# Side-chain replacements in a minibinder against an Actinomycetes cupin

The target was a cupin type-2 domain-containing protein from Actinomycetes.

Target sequence: MEVLRAAGVFAVRDGEPNQYREHVRSRDLSVGTYCIPVGGKDGQHPHGEDEVYLVARGRATLRCEEGEYPVGPGTVVFVQAGERHQFVDVSEDLSIVVVFAPPEGARD

Starting binder sequence: LSDEQRAALAMIMLPYLARGLREMRRKNGGKSKKDRKRFMKMLRKFAKAFDKAAEKLAKGDPDAFADFESDLQDAFDNFVYAIDNDVDPDDDNQ

Structure prediction before any mutation:
């Protein structure tokens, strides 16, 4: 097993309030990291792909159609294609691993 | 827990999340209510395993990462078994 270095993968870069970076792409899925610093605003739109989020670091509130849920390290979220959701009230720099199936943007 | 430890746990969990999502979609494109419930049950076990691993790391347990991966593998295997054998997601007592 190989463990990737978190400092290079989950870092929030200056001048970029939100940062999505794709790291893995295959025929069936893609994997990336999504980072939102404290004070950052999540402006993402509903995707045409199913998504799984894993919160590796940080704390925020996930706003969705069913309500609002606190999220923190270890929180896992399944978002079906087309479901609206938004991270709000980011109280600690948020770092999330995102799996898209099919690969991000593949439904275009 | 240090940022490196959190990232290490996340990186161990990542392949299981990816494989789990692929399996949930394999037979019916992710449209099966039963398979979605089975997938959510697996994800709840993953979250519990993460909390347990974090607690072990805080205590300096040298087996924390190995136990975490074992817990993830067990939850994933049970999920695949439940899909393949049509195990009722409402009757699982684990």
């Amino acid at each position: 097993m190989e463990v990737l270095r978190a400092a290079g993968v989950f870092a929030v870069r200056d001048g970029e309030p939100n940062q999505y970076r794709e790291h893995v792409r295959s025929r069936d899925l893609s994997v990336g990291t999504y980072c939102i610093p404290v004070g950052g605003k999540d402006g993402q739109h509903p995707h045409g792909e199913d998504e799984v989020y894993l919160v590796a670091r940080g704390r925020a509130t996930l706003r969705c159609e069913e309500g609002e849920y606190p999220v923190g390290p270890g929180t896992v979220v399944f978002v079906q294609a087309g479901e609206r959701h938004q991270f709000v009230d980011v109280s600690e720099d948020l770092s999330i691993v995102v799996v898209f199936a099919p690969p991000e943007g593949a439904r275009d | 827990l240090s940022d490196e430890q959190r990232a290490a746990l996340a990186m161990i969990m990542l392949p299981y999340l990816a494989r789990g999502l692929r399996e949930m979609r394999r037979k019916n494109g992710g449209k099966s209510k039963k398979d979605r419930k089975r997938f959510m049950k697996m994800l709840r076990k993953f979250a519990k395993a993460f909390d347990k691993a974090a607690e072990k790391l805080a205590k300096g347990d040298p087996d924390a990462f190995a136990d975490f991966e074992s817990d993830l593998q067990d939850a994933f295997d049970n999920f695949v078994y439940a899909i393949d054998n049509d195990v009722d997601p409402d009757d699982d007592n684990q």

All structures and binding changes described here were computed, not measured.

## 1. Leu17→Glu

Leu17, in the binder's first helix, lay against target Val52 and Leu54. In the Leu17→Glu mutant, predicted binding was weaker than in the starting design, which remained the incumbent, the best design so far. The mutant could not be placed reliably on the target, but burying a carboxylate against hydrocarbon side chains was probably costly.

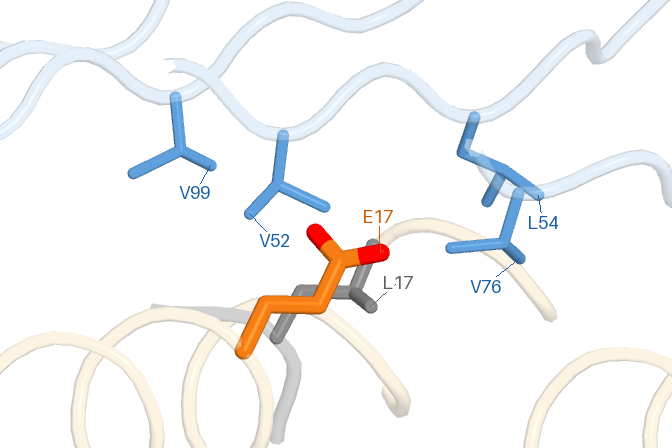
Leu17→Glu, with the old side chain in gray, the new one in orange, and target Val52, Leu54, Val76 and Val99 in blue. Here and below, any dashes link polar atoms that lie close in one sampled model; the text counts only contacts that most of the models share.

## 2. Arg25→Thr

Binder Arg25, further along that helix, formed a salt bridge with target Asp50 and touched Ala101, close to the like-charged target Arg107. As a variant of the incumbent, Arg25→Thr was a weaker predicted binder and was dropped. No dependable complex emerged. Threonine is short and uncharged, so the lost bridge may have mattered in this design.

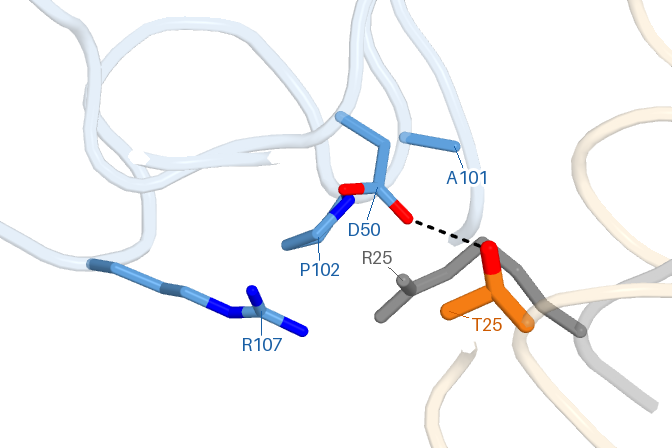
Arg25→Thr near target Asp50, Ala101, Pro102 and Arg107.

## 3. Asp3→Trp and Arg36→Leu

Binder Asp3, early in the first helix, paired with target Arg57, while binder Arg36, in the second, hydrogen-bonded to target Gln80. Replacing them with tryptophan and leucine tended to worsen modelled binding, and the incumbent stayed. The resulting arrangement was uncertain. Both replacements removed a polar partner, but neither could be blamed individually.

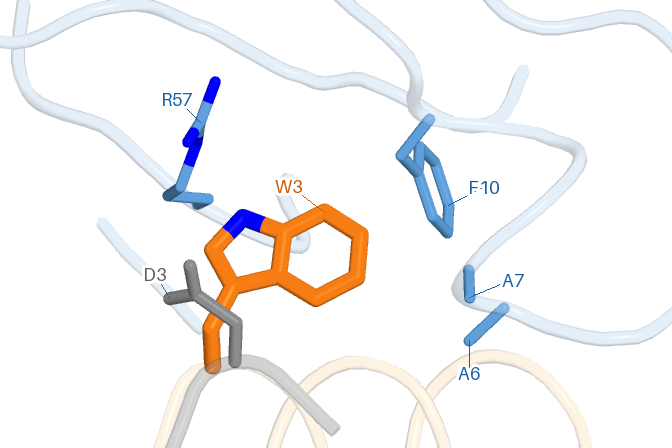
Asp3→Trp near target Ala6, Ala7, Phe10 and Arg57.

## 4. Ala7→Met

Ala7, in the binder's first helix, touched only target Ala6. In the Ala7→Met mutant, predicted binding was far stronger, and it became the incumbent. Methionine kept that contact and also reached target Phe10, Ala56 and Arg57. Its long, flexible side chain apparently covered surface that alanine had left bare.

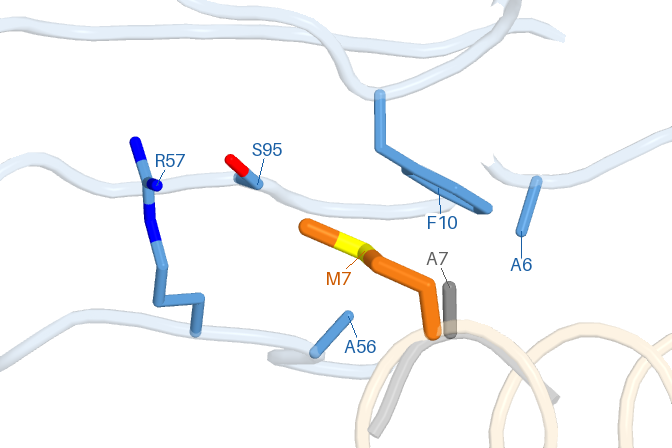
Ala7→Met among target Ala6, Phe10, Ala56 and Arg57.

## 5. Ala75→Val

Ala75 sat in the binder's third helix, without a lasting target contact. Ala75→Val was predicted to be about as effective a binder as the incumbent and was not kept. Valine made no steady contact either, which likely explained the indifference.

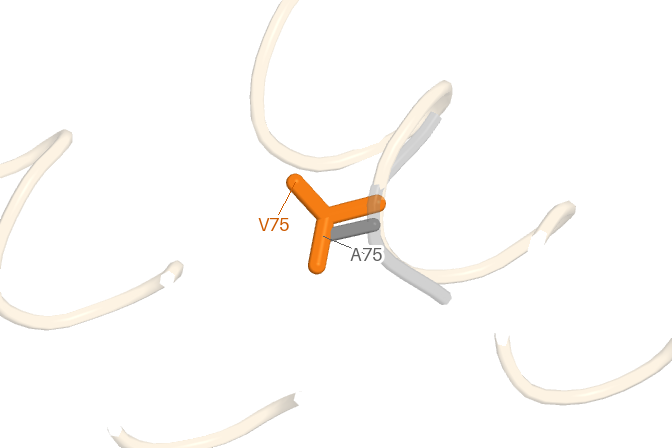
Ala75→Val, with no target residue near enough to draw.

## 6. Met11→Val

Binder Met11, a turn beyond Met7, rested on target Leu4, Ala6 and Phe10. Replacing it with valine tended to worsen computed binding, so methionine stayed. Valine held none of those contacts consistently, suggesting that this position needed reach as well as hydrophobic character.

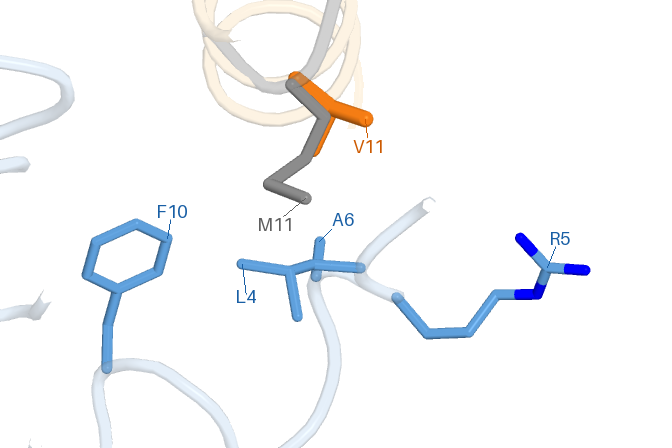
Met11→Val beside target Leu4, Arg5, Ala6 and Phe10.

## 7. Met24→Phe

Met24, late in the binder's first helix, leaned on target Phe78. With Met24→Phe, the modelled association was stronger, giving a new incumbent that carried Met7 and Phe24. The new ring also met target Phe78, and the binder gained hydrogen bonds to target Gln80 from Arg36 and the Gly30 backbone. A rigid aromatic partner for the target's ring may have steadied this region.

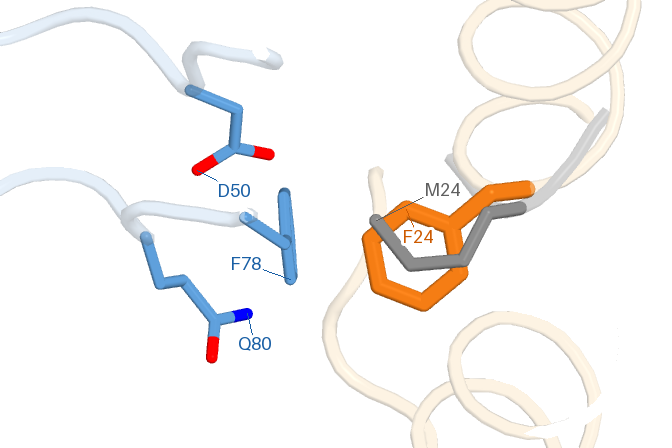
Met24→Phe with target Asp50, Phe78 and Gln80.

## 8. Arg36→Thr

Binder Arg36 now touched target Phe78, hydrogen-bonded to Gln80 and formed a salt bridge with Glu83. Arg36→Thr was about as good a predicted binder as the incumbent, which was retained. Threonine only grazed target Phe78 and Gln80, and the hydrogen bond from binder Gly30 disappeared. These polar links apparently added little, perhaps because water could satisfy the same groups.

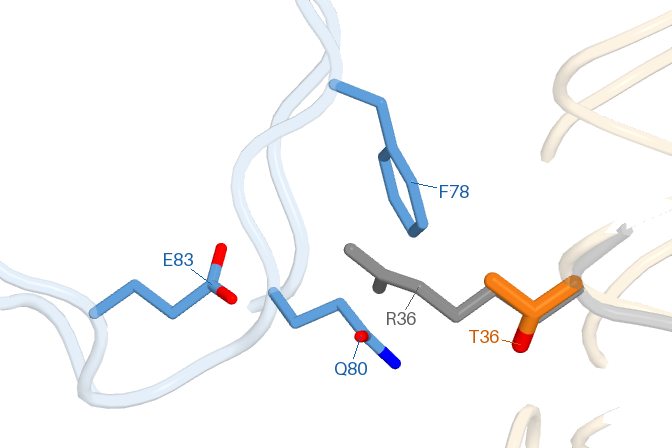
Arg36→Thr near target Phe78, Gln80 and Glu83.

## 9. Leu14→Gly and Phe24→Val

In the binder's first helix, Leu14 contacted target Val31 and Val97, and Phe24 contacted target Phe78. Changing them to glycine and valine greatly worsened predicted binding, and both were discarded. There was no trustworthy structure to inspect. Glycine tends to destabilize helices and valine offers less surface than phenylalanine, so either or both could have been responsible.

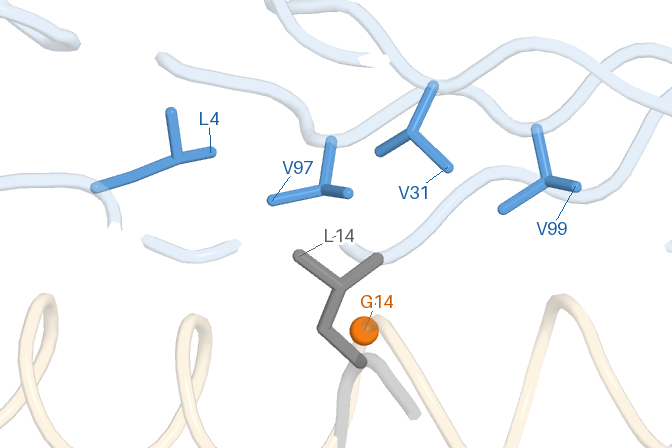
Leu14→Gly near target Leu4, Val31, Val97 and Val99.

## 10. Arg36→His and Phe39→Val

In the binder's second helix, Arg36 engaged target Phe78, Gln80 and Glu83, while binder Phe39 pressed against target Val52 and Phe78. In the mutant with His36 and Val39, computed binding was far weaker, leaving the incumbent in place. Its position on the target was unresolved. Since threonine had been tolerated at 36, losing the Phe39 ring was the likelier cause, although that replacement was not tested alone.

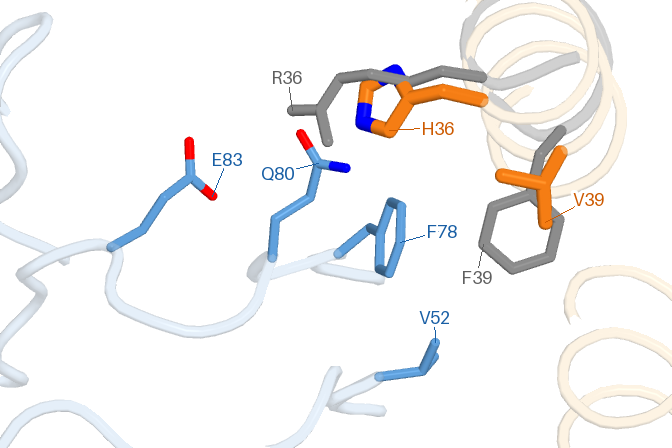
Arg36→His and Phe39→Val with target Val52, Phe78, Gln80 and Glu83.

## 11. Leu21→Phe and Met40→Ile

Leu21, in the binder's first helix, nestled among target Val52, Val99 and Ala101, and Met40, in its second, touched target Phe78. The mutant combining Leu21→Phe and Met40→Ile was a far weaker predicted binder and was set aside.

Phe21 kept leucine's neighbors and added target Asp50, Glu51 and Phe78, while Ile40 still met that same Phe78. Binder Ala10 gained contact with target Ala56, but binder Ala18 and Gly30 lost their links to target Leu29 and Gln80, respectively. The bulky ring may have displaced the helix, though the pair did not isolate it. A side chain with more neighbors need not fit better.

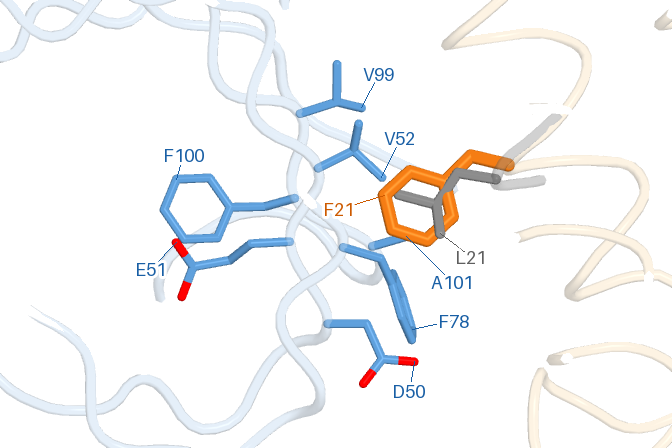
Leu21→Phe among target Asp50, Glu51, Val52, Phe78, Val99 and Ala101.

## 12. Arg6→Gln

Arg6, early in the binder's first helix, lay on target Pro73. Replacing it with glutamine tended to leave modelled binding alone, and the incumbent stood. Glutamine merely brushed target Ala56, Arg57 and Pro73, and binder Ala18 lost contact with target Leu29. Neither lost contact seemed essential.

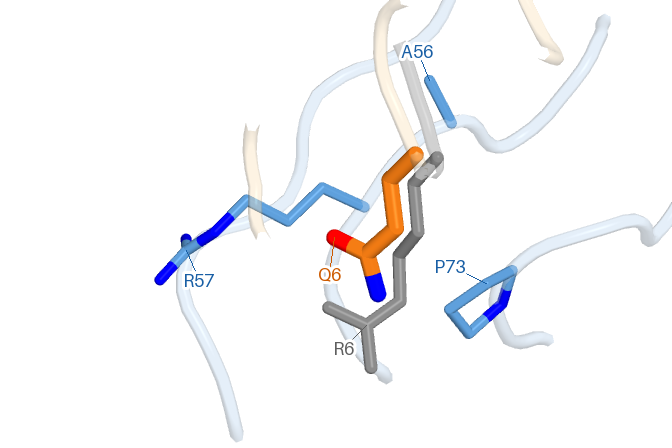
Arg6→Gln beside target Ala56, Arg57 and Pro73.

## 13. Ala10→Leu

Ala10, in the binder's first helix, scarcely reached target Leu54 and Ala56. In the Ala10→Leu mutant, predicted binding was far weaker than in the incumbent, so alanine remained. Leucine made full contact with both, and binder Leu17 and Arg22 gained packing against target Val76 and Asp28. However, binder Met13, Leu14 and Ala18 came away from target Leu54, Val31 and Leu29, respectively. The larger side chain probably acted as a wedge under the helix.

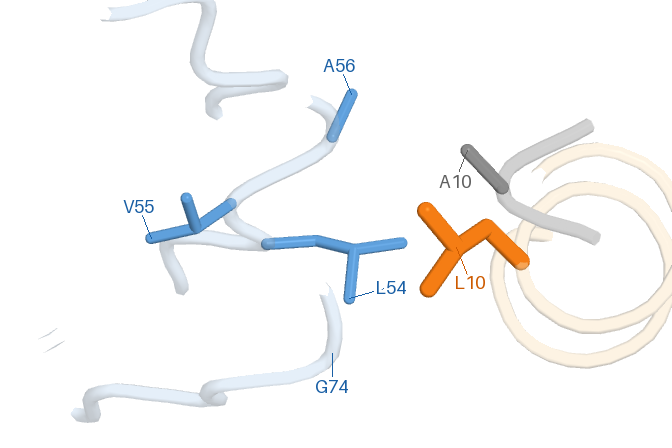
Ala10→Leu with target Leu54, Val55, Ala56 and Gly74.

## 14. Ala10→Ser

The same binder alanine, lightly touching target Leu54 and Ala56, was next replaced with serine. This mutant was predicted to bind about as well as the incumbent and was not carried forward. Serine made the same faint contacts, suggesting that size mattered more here than modest polarity.

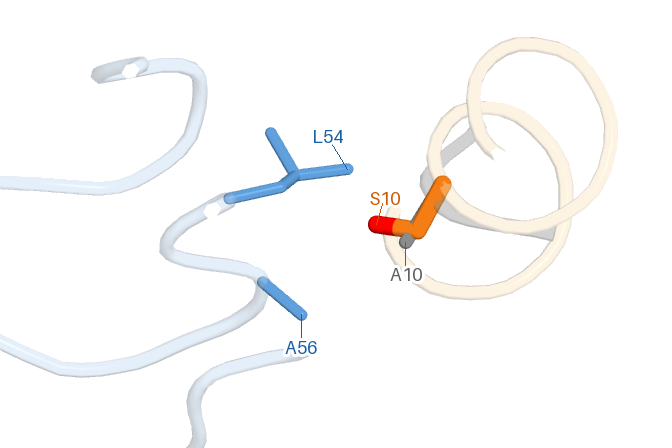
Ala10→Ser beside target Leu54 and Ala56.

## 15. Met7→Asp and Leu14→Ala

Binder Met7 lay against target Ala6, Phe10 and Arg57, and binder Leu14 against target Val31 and Val97. Together, Met7→Asp and Leu14→Ala tended to improve predicted binding, and both joined Phe24 in a new incumbent.

Asp7 still touched target Phe10 and formed a salt bridge with Arg57, whereas Ala14 only skimmed target Val97. Binder Ala10 and Phe50 settled onto target Ala56 and Leu54, and binder Arg36 left target Phe78. The charge pair may have helped, or alanine, which favors helices as glycine does not, may have allowed closer seating. Their contributions could not be separated.

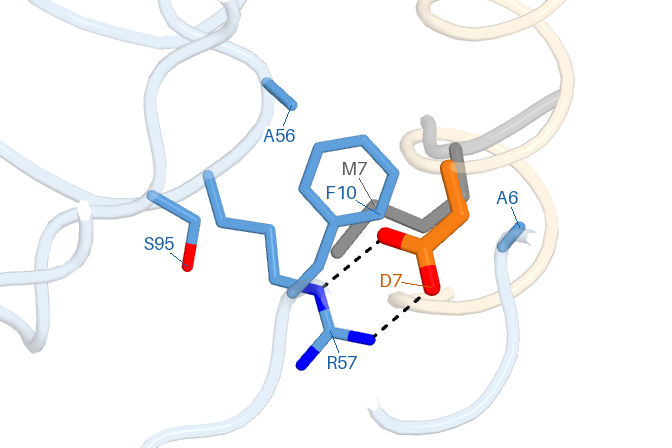
Met7→Asp among target Ala6, Phe10, Ala56 and Arg57.

## 16. Ala10→Val

Binder Ala10 now rested on target Ala56. In the Ala10→Val mutant, computed binding was about as strong as in the incumbent, which was kept. Valine touched target Phe10, Leu54 and Ala56; binder Arg36 gained a salt bridge with target Glu83, and binder Phe50 lost target Leu54. Being shorter than leucine, valine may have avoided wedging, although the neighboring binder residues had also changed since that test.

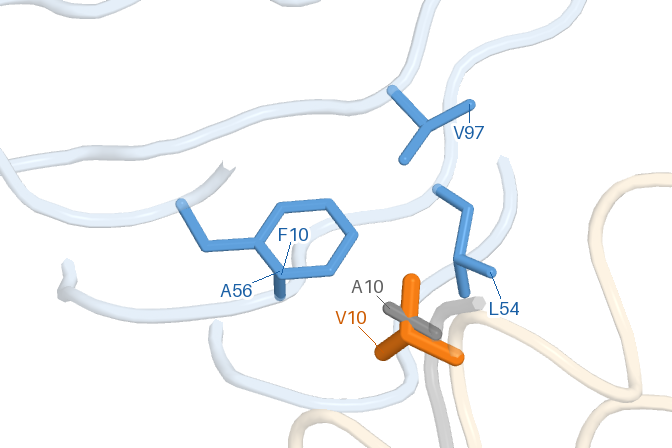
Ala10→Val with target Phe10, Leu54, Ala56 and Val97.

## 17. Met40→Ile

Binder Met40, which touched target Phe78, was now replaced on its own. Met40→Ile was a roughly equal predicted binder and did not displace the incumbent. Isoleucine hardly reached target Phe78, but binder Leu43 picked up that ring, perhaps compensating. This pointed further toward Leu21→Phe as the problem in mutant 11, albeit in a different background.

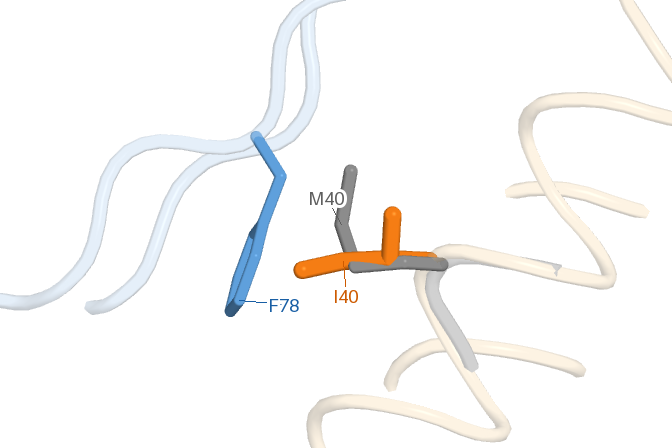
Met40→Ile beside target Phe78.

## 18. Arg25→Ile and Arg36→Leu

Binder Arg25 bridged to target Asp50 and touched Ala101, while binder Arg36 hydrogen-bonded to target Gln80. Exchanging them for isoleucine and leucine left modelled binding about the same, and neither was kept.

Ile25 made only glancing contact with target Asp50 and Ala101, and Leu36 lay on target Phe78. Binder Met11, Leu21 and Arg22 gained packing against target Val9, Phe78 and Asp28, respectively. That packing may have offset the lost polar links, or this incumbent may have depended less on Arg25 than the starting design had.

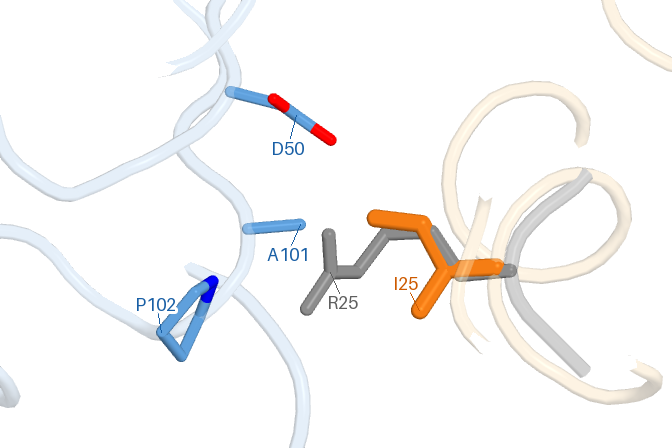
Arg25→Ile near target Asp50, Ala101 and Pro102.

## The best design and what the predictions favored

Mutant 15 ranked highest, with far better predicted binding than the start and a confidently modelled interface. Its net replacements were Ala7→Asp, Leu14→Ala and Met24→Phe.

Final binder sequence: LSDEQRDALAMIMAPYLARGLREFRRKNGGKSKKDRKRFMKMLRKFAKAFDKAAEKLAKGDPDAFADFESDLQDAFDNFVYAIDNDVDPDDDNQ

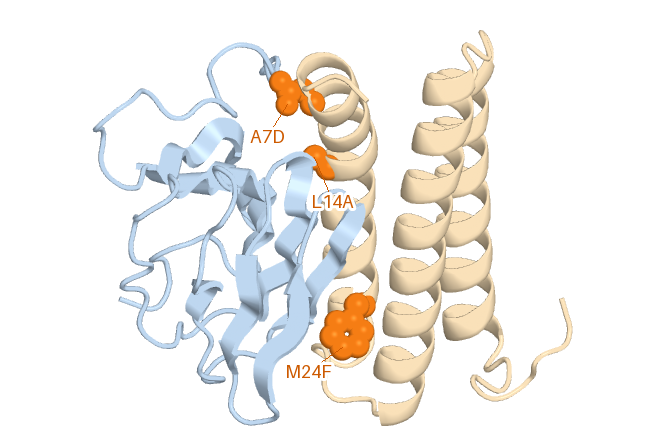
The whole final complex, with the target in pale blue, the binder in pale orange and side chains that differ from the start as orange spheres.

The predictions favored a hydrophobic binder face fitted closely to the target's strands and nearby loops. In the first helix, that meant a long methionine at 11 for target Leu4, Ala6 and Phe10, leucine at 17 for target Val52 and Leu54, and probably leucine at 21 for target Val52, Val99 and Ala101. Target Phe78 was best served by an aromatic ring at binder position 24 and probably another at 39.

Binder position 7 did best with a side chain reaching target Phe10 and Arg57, either methionine or, alongside Ala14, aspartate. Position 10 suited small residues, up to valine in the final background. Arginine at 25, opposite target Asp50, was preferred to threonine in the starting design but was later replaceable as part of a pair. Binder positions 6, 36, 40 and 75 tolerated the single replacements tried.

The predictions disfavored a negative charge at binder position 17, a short side chain at 11 and leucine's bulk at 10. On the less certain evidence of paired replacements, they also argued against tryptophan at 3, glycine at 14, phenylalanine at 21 and valine at 24 or 39.